Designing a nanobody against ribosomal protein S6

A tyrosine on a target loop marks one edge of this site, beside strands that mix greasy and charged side chains. The target is 30S ribosomal protein S6 from Anthocerotibacteraceae. Every structure and binding outcome here is computed, with no measurement behind it.

Target: MNLQVLMRRYEAMYILRPTLTEEELEQSVNLFEQTLRSQGVEDLATERRGKRRLAYEIQKNKEGIYIQMTYSATGPINAELERMLRLNESVLRHSIFREGDE

Starting nanobody: QVQLQESGGGSVQAGGSLKLSCAASGRTFSELTVGWFRQAPGQDREFVATISRGGRPNYADSVKGRFTISRDNAKNTGYLQMNSLKPEDTAVYYCAARRGFSSRDPDFQDYWGQGTQVTVSS

Co-folded model of the target and the binder:
């Protein structure tokens, strides 16, 4: 009996330092997008939601730049993106959501 | 571009019930996930419940079994039925919504109401 791996939708939200230049912002977003593309995700879309006030101050920042990426994939593909978001000094906060885990 | 307005708050005795409503205007409500959060004086805003676009609920452990979140997309309204209320439930209750999957995190909500006071006396 063969197991069939299903496509699942994911959403990655991350908050970047408000002090990034436009170039630094683009470089960070491009890096995260490329990480996902290298893993063969489908329907990758990125929305830059702009600078917003944080509910709580993070690392002395009262604002952050919110980025949303949505994509489809099979299997557990988010480990590398999760690691990169966690270790990136420009990322104040992040979370990855999976359809059905809500 | 979405405005949320809570109603239904008030004072009740412990063990009582209240039902909160969250009326939405603007962007299509059915495309939003909805949540309820609460904040007592001097405390951080805490997660209470979420409901996905398809109606799947999720609850904080402290309210599970007592509270029921629901939504009526035709009326652009979310609800929080609160039963067996305890003095510890006293707080300002906020409706929240986001464009995306449900989240327990206040920082990932896109829209907030002004809040409605719930007071539970012993």
């Amino acid at each position: 009996m063969n197991l069939q791996v299903l496509m699942r939708r994911y959403e990655a939200m991350y908050i970047l330092r408000p002090t990034l230049t436009e170039e630094e912002l683009e470089q960070s977003v491009n890096l995260f997008e490329q990480t996902l593309r290298s893993q063969g995700v489908e329907d990758l879309a990125t929305e830059r939601r702009g600078k917003r006030r944080l509910a709580y101050e993070i690392q002395k920042n009262k604002e952050g730049i919110y980025i949303q990426m949505t994509y489809s994939a099979t299997g557990p593909i988010n480990a590398e993106l999760e690691r990169m978001l966690r270790l990136n000094e420009s990322v104040l906060r992040h979370s990855i959501f999976r359809e059905g885990d809500e | 571009q979405v405005q949320l307005q809570e109603s239904g708050g008030g004072s009740v005795q412990a063990g009582g019930s209240l039902k909160l409503s969250c009326a939405a205007s603007g962007r299509t409500f059915s495309e939003l996930t909805v949540g309820w959060f609460r904040q007592a004086p001097g405390q951080d805003r805490e997660f209470v419940a979420t409901i996905s676009r398809g109606g799947r609920p999720n609850y904080a452990d402290s309210v599970k079994g007592r509270f029921t979140i629901s939504r009526d997309n035709a009326k652009n309204t979310g609800y929080l039925q609160m039963n067996s209320l305890k003095p510890e439930d006293t707080a300002v209750y906020y409706c929240a919504a986001r464009r995306g999957f449900s989240s327990r995190d206040p920082d990932f909500q896109d829209y907030w109401g002004q809040g409605t006071q719930v007071t539970v006396s012993s």

Numbering is sequential along each chain, not an antibody scheme. Mutations are always in the binder, and each trial modifies the running best, initially the starting nanobody.

Trial 1. R53K changes a CDR2 arginine with no steady target contact. Does predicted binding go up, down or stay flat? Result: flat, so the running best stays. Lysine makes no steady contact either, which probably explains the indifference.

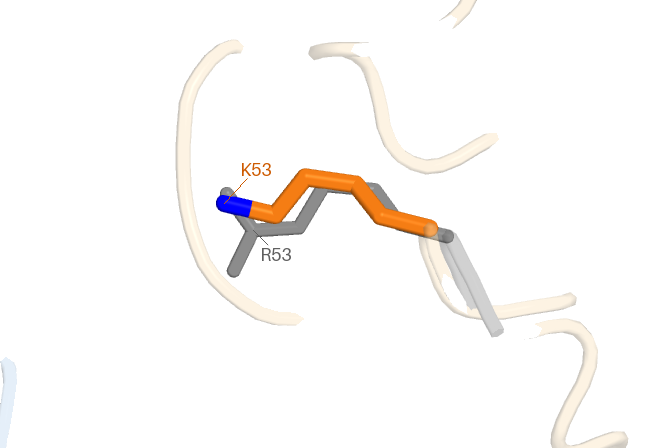
R53K, with no target residue near enough to draw; close-ups show old side chains in gray, new ones in orange and target residues in blue. These views use one predicted model apiece and draw its polar contacts as dashes; only those that persist from model to model count as bonds in the text.

Trial 2. R98H replaces a CDR3 arginine that forms a salt bridge with target E11 and lies near target R49. Is this a predicted gain of binding? Result: no, a large loss, and it is dropped. The model cannot place the binder confidently. Histidine, shorter and mostly neutral, probably cannot sustain the bridge.

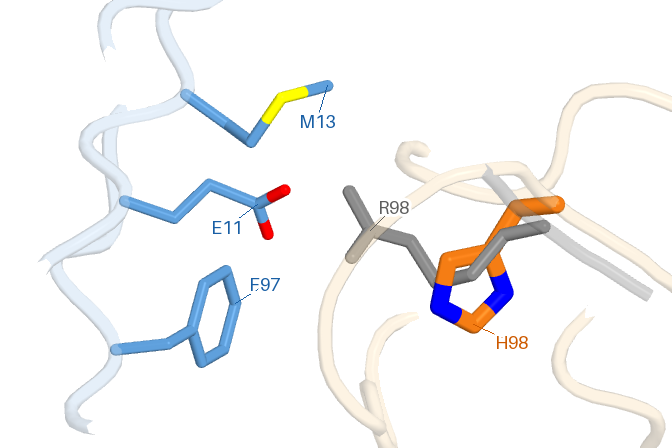
R98H with target E11, M13 and F97.

Trial 3. D105G/D110S removes two CDR3 acids, the first paired with target R93, the second with target R49 and R52. Is it predicted to bind better or worse than the running best? Result: far worse, and it is discarded. No reliable pose emerges. Lost charge pairing is the likely cause, though neither mutation can be singled out.

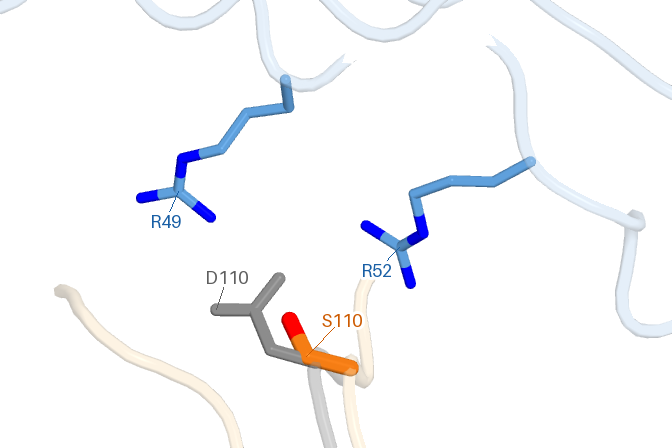
D110S with target R49 and R52.

Trial 4. D105K reverses the charge of the aspartate paired with target R93. Which way does predicted binding move? Result: sharply down, so aspartate stays. Again there is no trustworthy pose; lysine presumably turns attraction into repulsion.

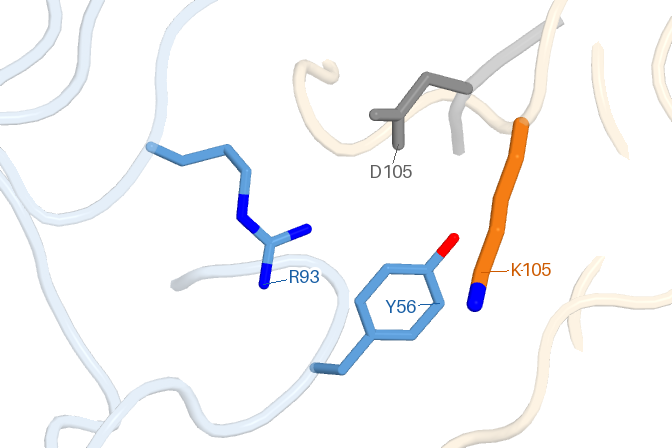
D105K with target Y56 and R93.

Trial 5. D107F replaces a CDR3 aspartate that bridges to target R93 and hydrogen-bonds with target A55 and Y66. Should we expect a gain? Result: yes, predicted binding improves, and this becomes the running best. The ring rests against target I15, L54, A55, Y56, I58 and R93. Covering this largely hydrophobic pocket apparently outweighs the lost salt bridge.

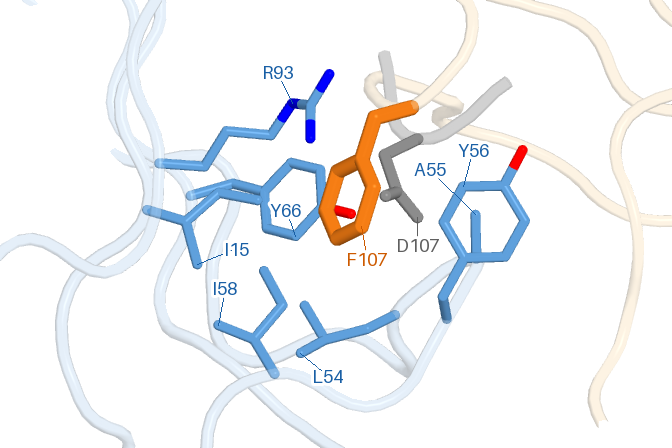
D107F with target I15, L54, A55, Y56, I58, Y66 and R93.

Trial 6. F108S removes the next ring in CDR3, which lies against target M13, Y14, I15, Y66 and R93 through S95. Is the modelled binding better or worse? Result: far worse, and phenylalanine stays. The binder has no convincing placement, probably because small, polar serine leaves this broad patch uncovered.

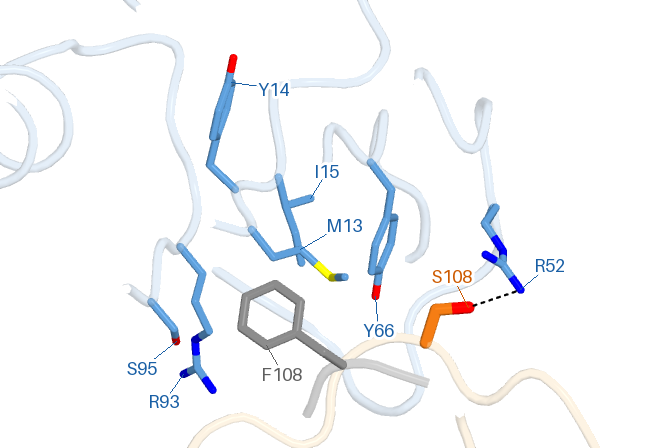
F108S with target M13, Y14, I15, R52, Y66, R93 and S95.

Trial 7. G100A/D110E enlarges a CDR3 glycine grazing target E11 and the acid paired with target R49 and R52. Is predicted binding up, down or flat? Result: down, and both are dropped. Glutamate keeps both bridges and alanine adds little, but binder R98 loses its bridge to target E11. Either mutation might disturb the loop.

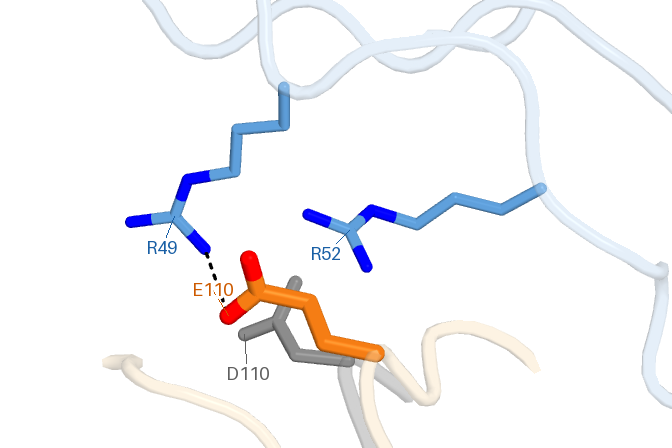
D110E with target R49 and R52.

Trial 8. F107D/F108M replaces both rings, one in the pocket by target Y56, the other over target M13 and I15. Does it gain predicted binding? Result: no, it loses, so both rings stay. The pose shifts; aspartate recovers its earlier polar contacts, while methionine touches only target M13. Reversing trial 5 probably costs something, leaving methionine's share uncertain.

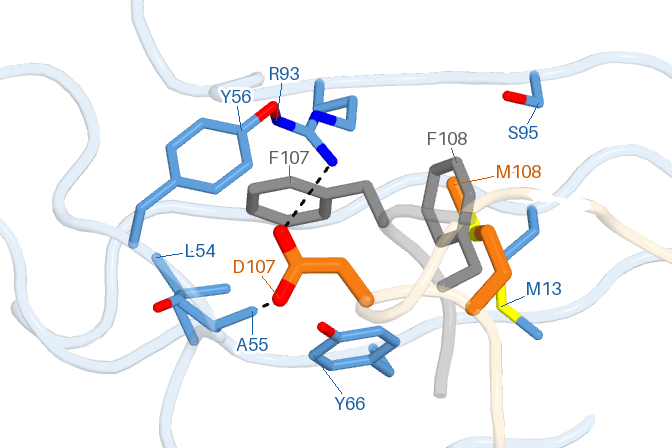
F107D/F108M with target M13, L54, A55, Y56, Y66, R93 and S95.

Trial 9. D105Q neutralizes the aspartate that now engages target R93, S95 and F97. Should it bind better or worse than the running best? Result: far worse by prediction, and it is rejected. Glutamine touches target M13, S95 and F97 but forms no salt bridge. Together with trial 4, this suggests that the negative charge matters.

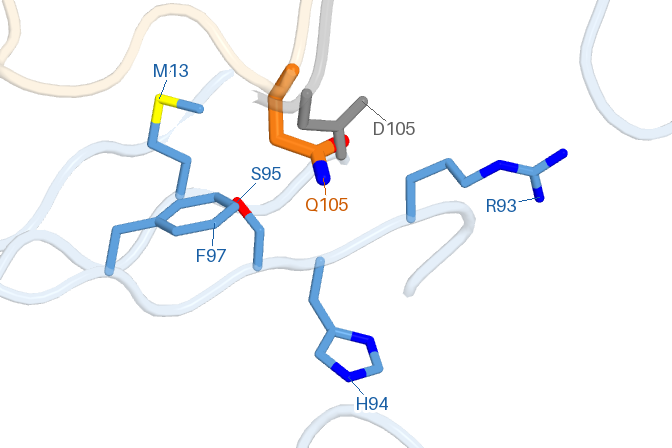
D105Q with target M13, R93, H94, S95 and F97.

Trial 10. R99K/F101N alters two CDR3 residues: an arginine bridging to target E47, and a ring against target R9, Y10, E11 and E99. Where does predicted binding go? Result: far down, and neither is kept. Lysine loses the bridge, and asparagine touches only target F97 and E99. Either loss could be responsible.

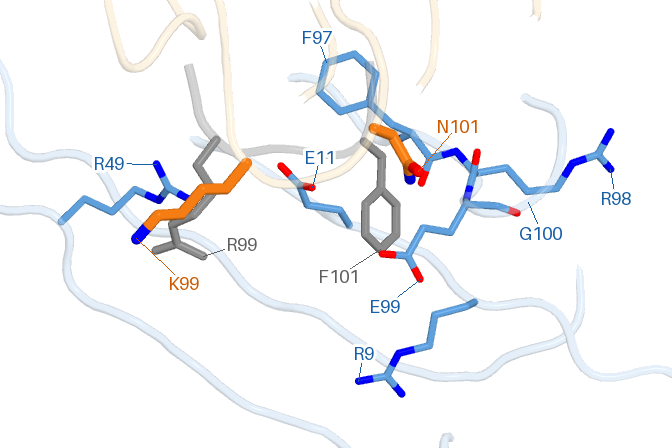
R99K/F101N with target R9, E11, R49, F97, R98, E99 and G100.

Trial 11. R56L/S103V changes a CDR2 arginine touching target E102 and a CDR3 serine whose backbone bonds to that same residue. Is this a predicted gain? Result: no, a loss, and both are dropped. Leucine finds no steady partner, while valine meets target F97. Binder R99 and F101 also lose backbone hydrogen bonds, which may contribute.

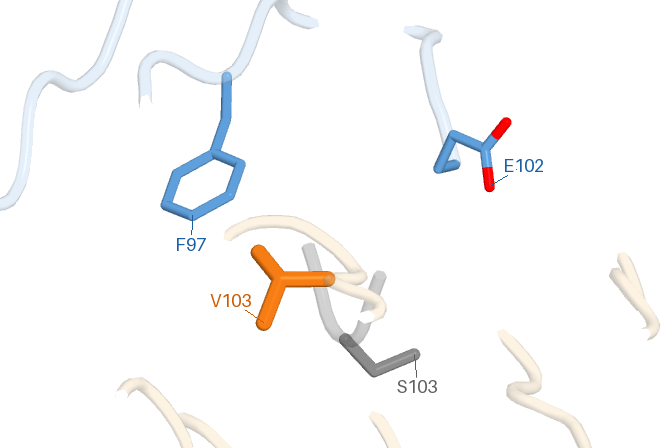
S103V with target F97 and E102.

Trial 12. N58G/Q109Y changes a CDR2 asparagine now without steady contact and a CDR3 glutamine brushing target R52 and Y66. Is the prediction better or worse? Result: far better, giving a new running best. Glycine only skims target E102 and tyrosine has no steady partner, so their contacts do not explain it. Binder R56 newly hydrogen-bonds to the backbone of target G100, hinting at an indirect effect of either mutation.

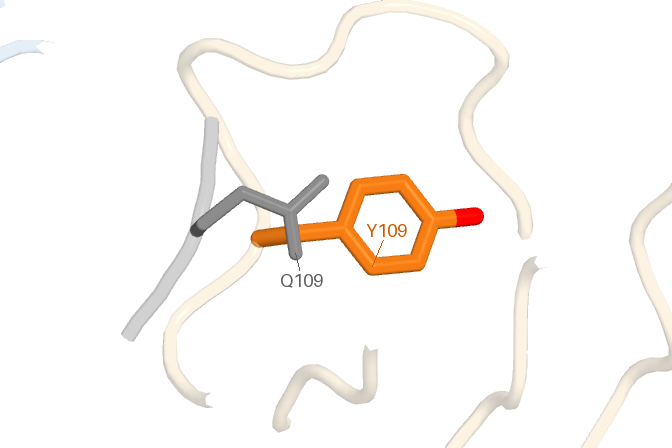
Q109Y, with no target residue close enough to draw.

Trial 13. R99K/S102D changes the arginine paired with target E47 and a CDR3 serine lightly touching target F97, D101 and E102. Does predicted binding rise, fall or hold? Result: it falls steeply, and both are discarded. Lysine keeps backbone bonds to target R49 and Q68 but again misses the bridge, perhaps for lack of reach. Aspartate makes little contact and may be repelled by the target's acidic tail.

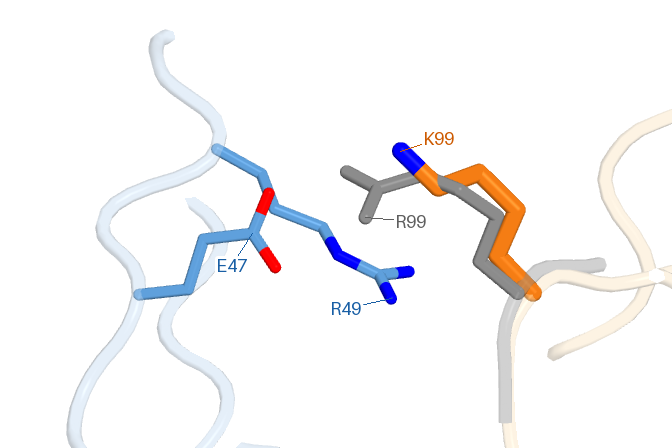
R99K with target E47 and R49.

Trial 14. G100R/F107L replaces the glycine skimming target E11 and Q68, and the ring in the pocket by target Y56. Is a gain expected? Result: no, predicted binding weakens, and the running best stands. Arginine bridges to target E11 and leucine keeps the ring's partners, yet binder R56 lets go of target G100. Lost loop flexibility or a looser pocket fit could be responsible.

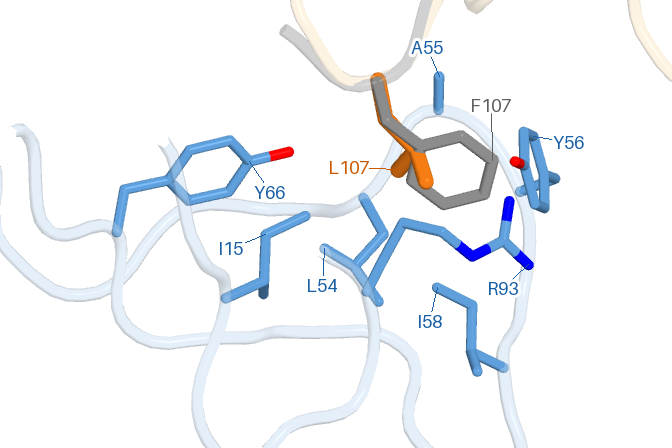
F107L with target I15, L54, A55, Y56, I58, Y66 and R93.

Trial 15. S103A/P106L changes a serine now against target F97 and a CDR3 proline just touching target A55. Is modelled binding better or worse? Result: better, and both join the running best. Alanine keeps the contact with target F97, and leucine reaches target Y56. Nonpolar side chains plausibly suit these rings, though the credit cannot be divided.

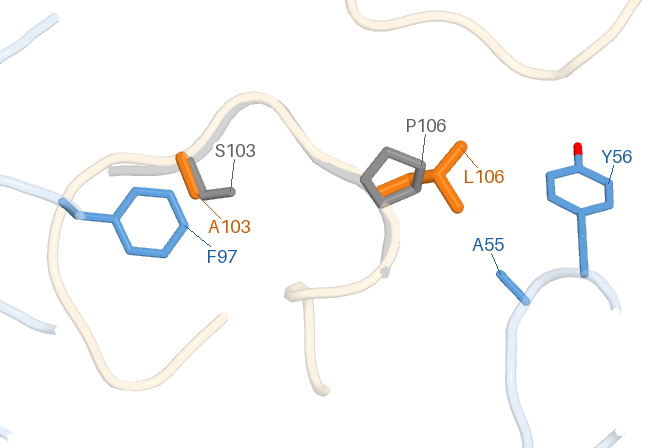
S103A/P106L with target A55, Y56 and F97.

Trial 16. F108K puts a charge in place of the ring covering target M13, I15, Y66, R93 through S95, and F97. Is the prediction up, down or flat? Result: far down, so phenylalanine remains. Lysine bonds to target S95 and bridges to target E102, but gives up target I15 and Y66, among others. Polar bonds apparently cannot replace broad hydrophobic coverage.

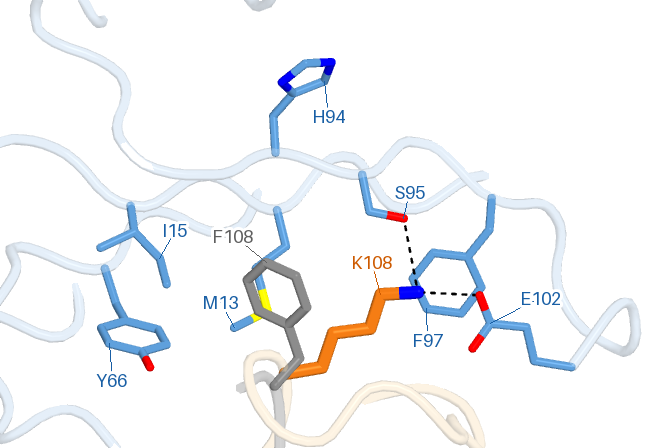
F108K with target M13, I15, Y66, H94, S95, F97 and E102.

Trial 17. G58A/S102D changes a glycine and a serine that both lightly touch target E102. Does this gain predicted binding? Result: no, it loses, and both are dropped. Neither adds a contact, and binder R104 loses its hydrogen bond to the backbone of target E102. Repulsion from the acidic tail would fit trial 13 too, but S102D is never tested alone.

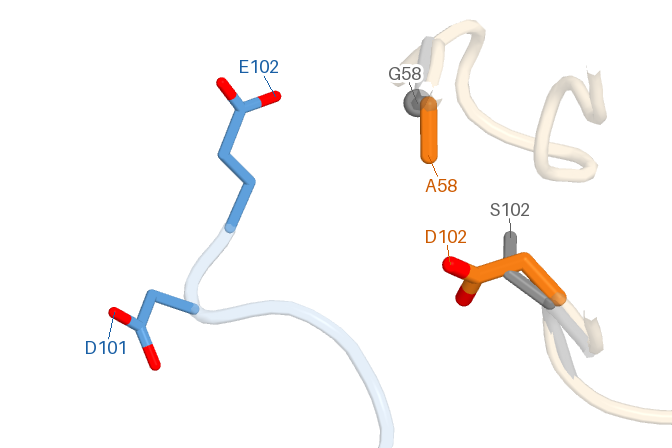
G58A/S102D with target D101 and E102.

The overall best comes from trial 15 and carries N58G/S103A/P106L/D107F/Q109Y. It is predicted to bind far better than the start, with a confidently modelled interface.

Final nanobody: QVQLQESGGGSVQAGGSLKLSCAASGRTFSELTVGWFRQAPGQDREFVATISRGGRPGYADSVKGRFTISRDNAKNTGYLQMNSLKPEDTAVYYCAARRGFSARDLFFYDYWGQGTQVTVSS

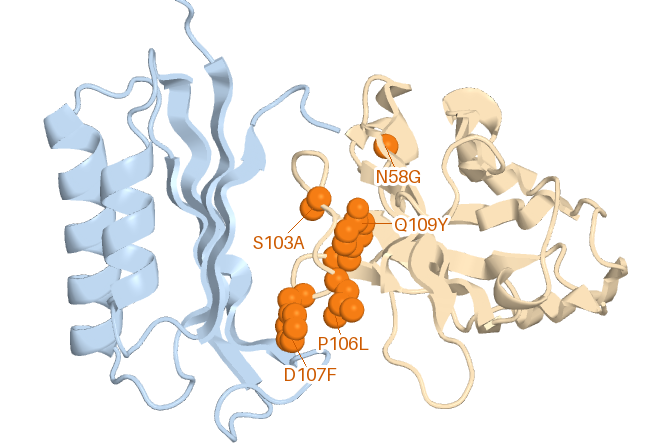
The final complex, with the target pale blue, the binder pale orange and side chains that differ from the start as orange spheres.

The predictions favor a CDR3 with a hydrophobic middle and well-placed charges around it. Binder F107 fills the pocket by target I15 and Y56, and binder F108 covers the neighboring strands. Binder F101 lies along target R9 through E11, while binder A103 and L106, supported only as a pair, meet target F97 and Y56. Binder R98 and R99 pair with target E11 and E47; binder D105 pairs with target R93, and binder D110 with target R49 and R52. Binder G58 and Y109 help together for unclear reasons.

The clearest things to avoid in the binder are an acid at 107, a polar residue at 108, histidine at 98 and loss of the acid at 105. Lysine at 99, larger residues at 100 and aspartate at 102 also look unfavorable, though only combinations test them. A new salt bridge is no promise of better predicted binding, especially when it costs hydrophobic contact.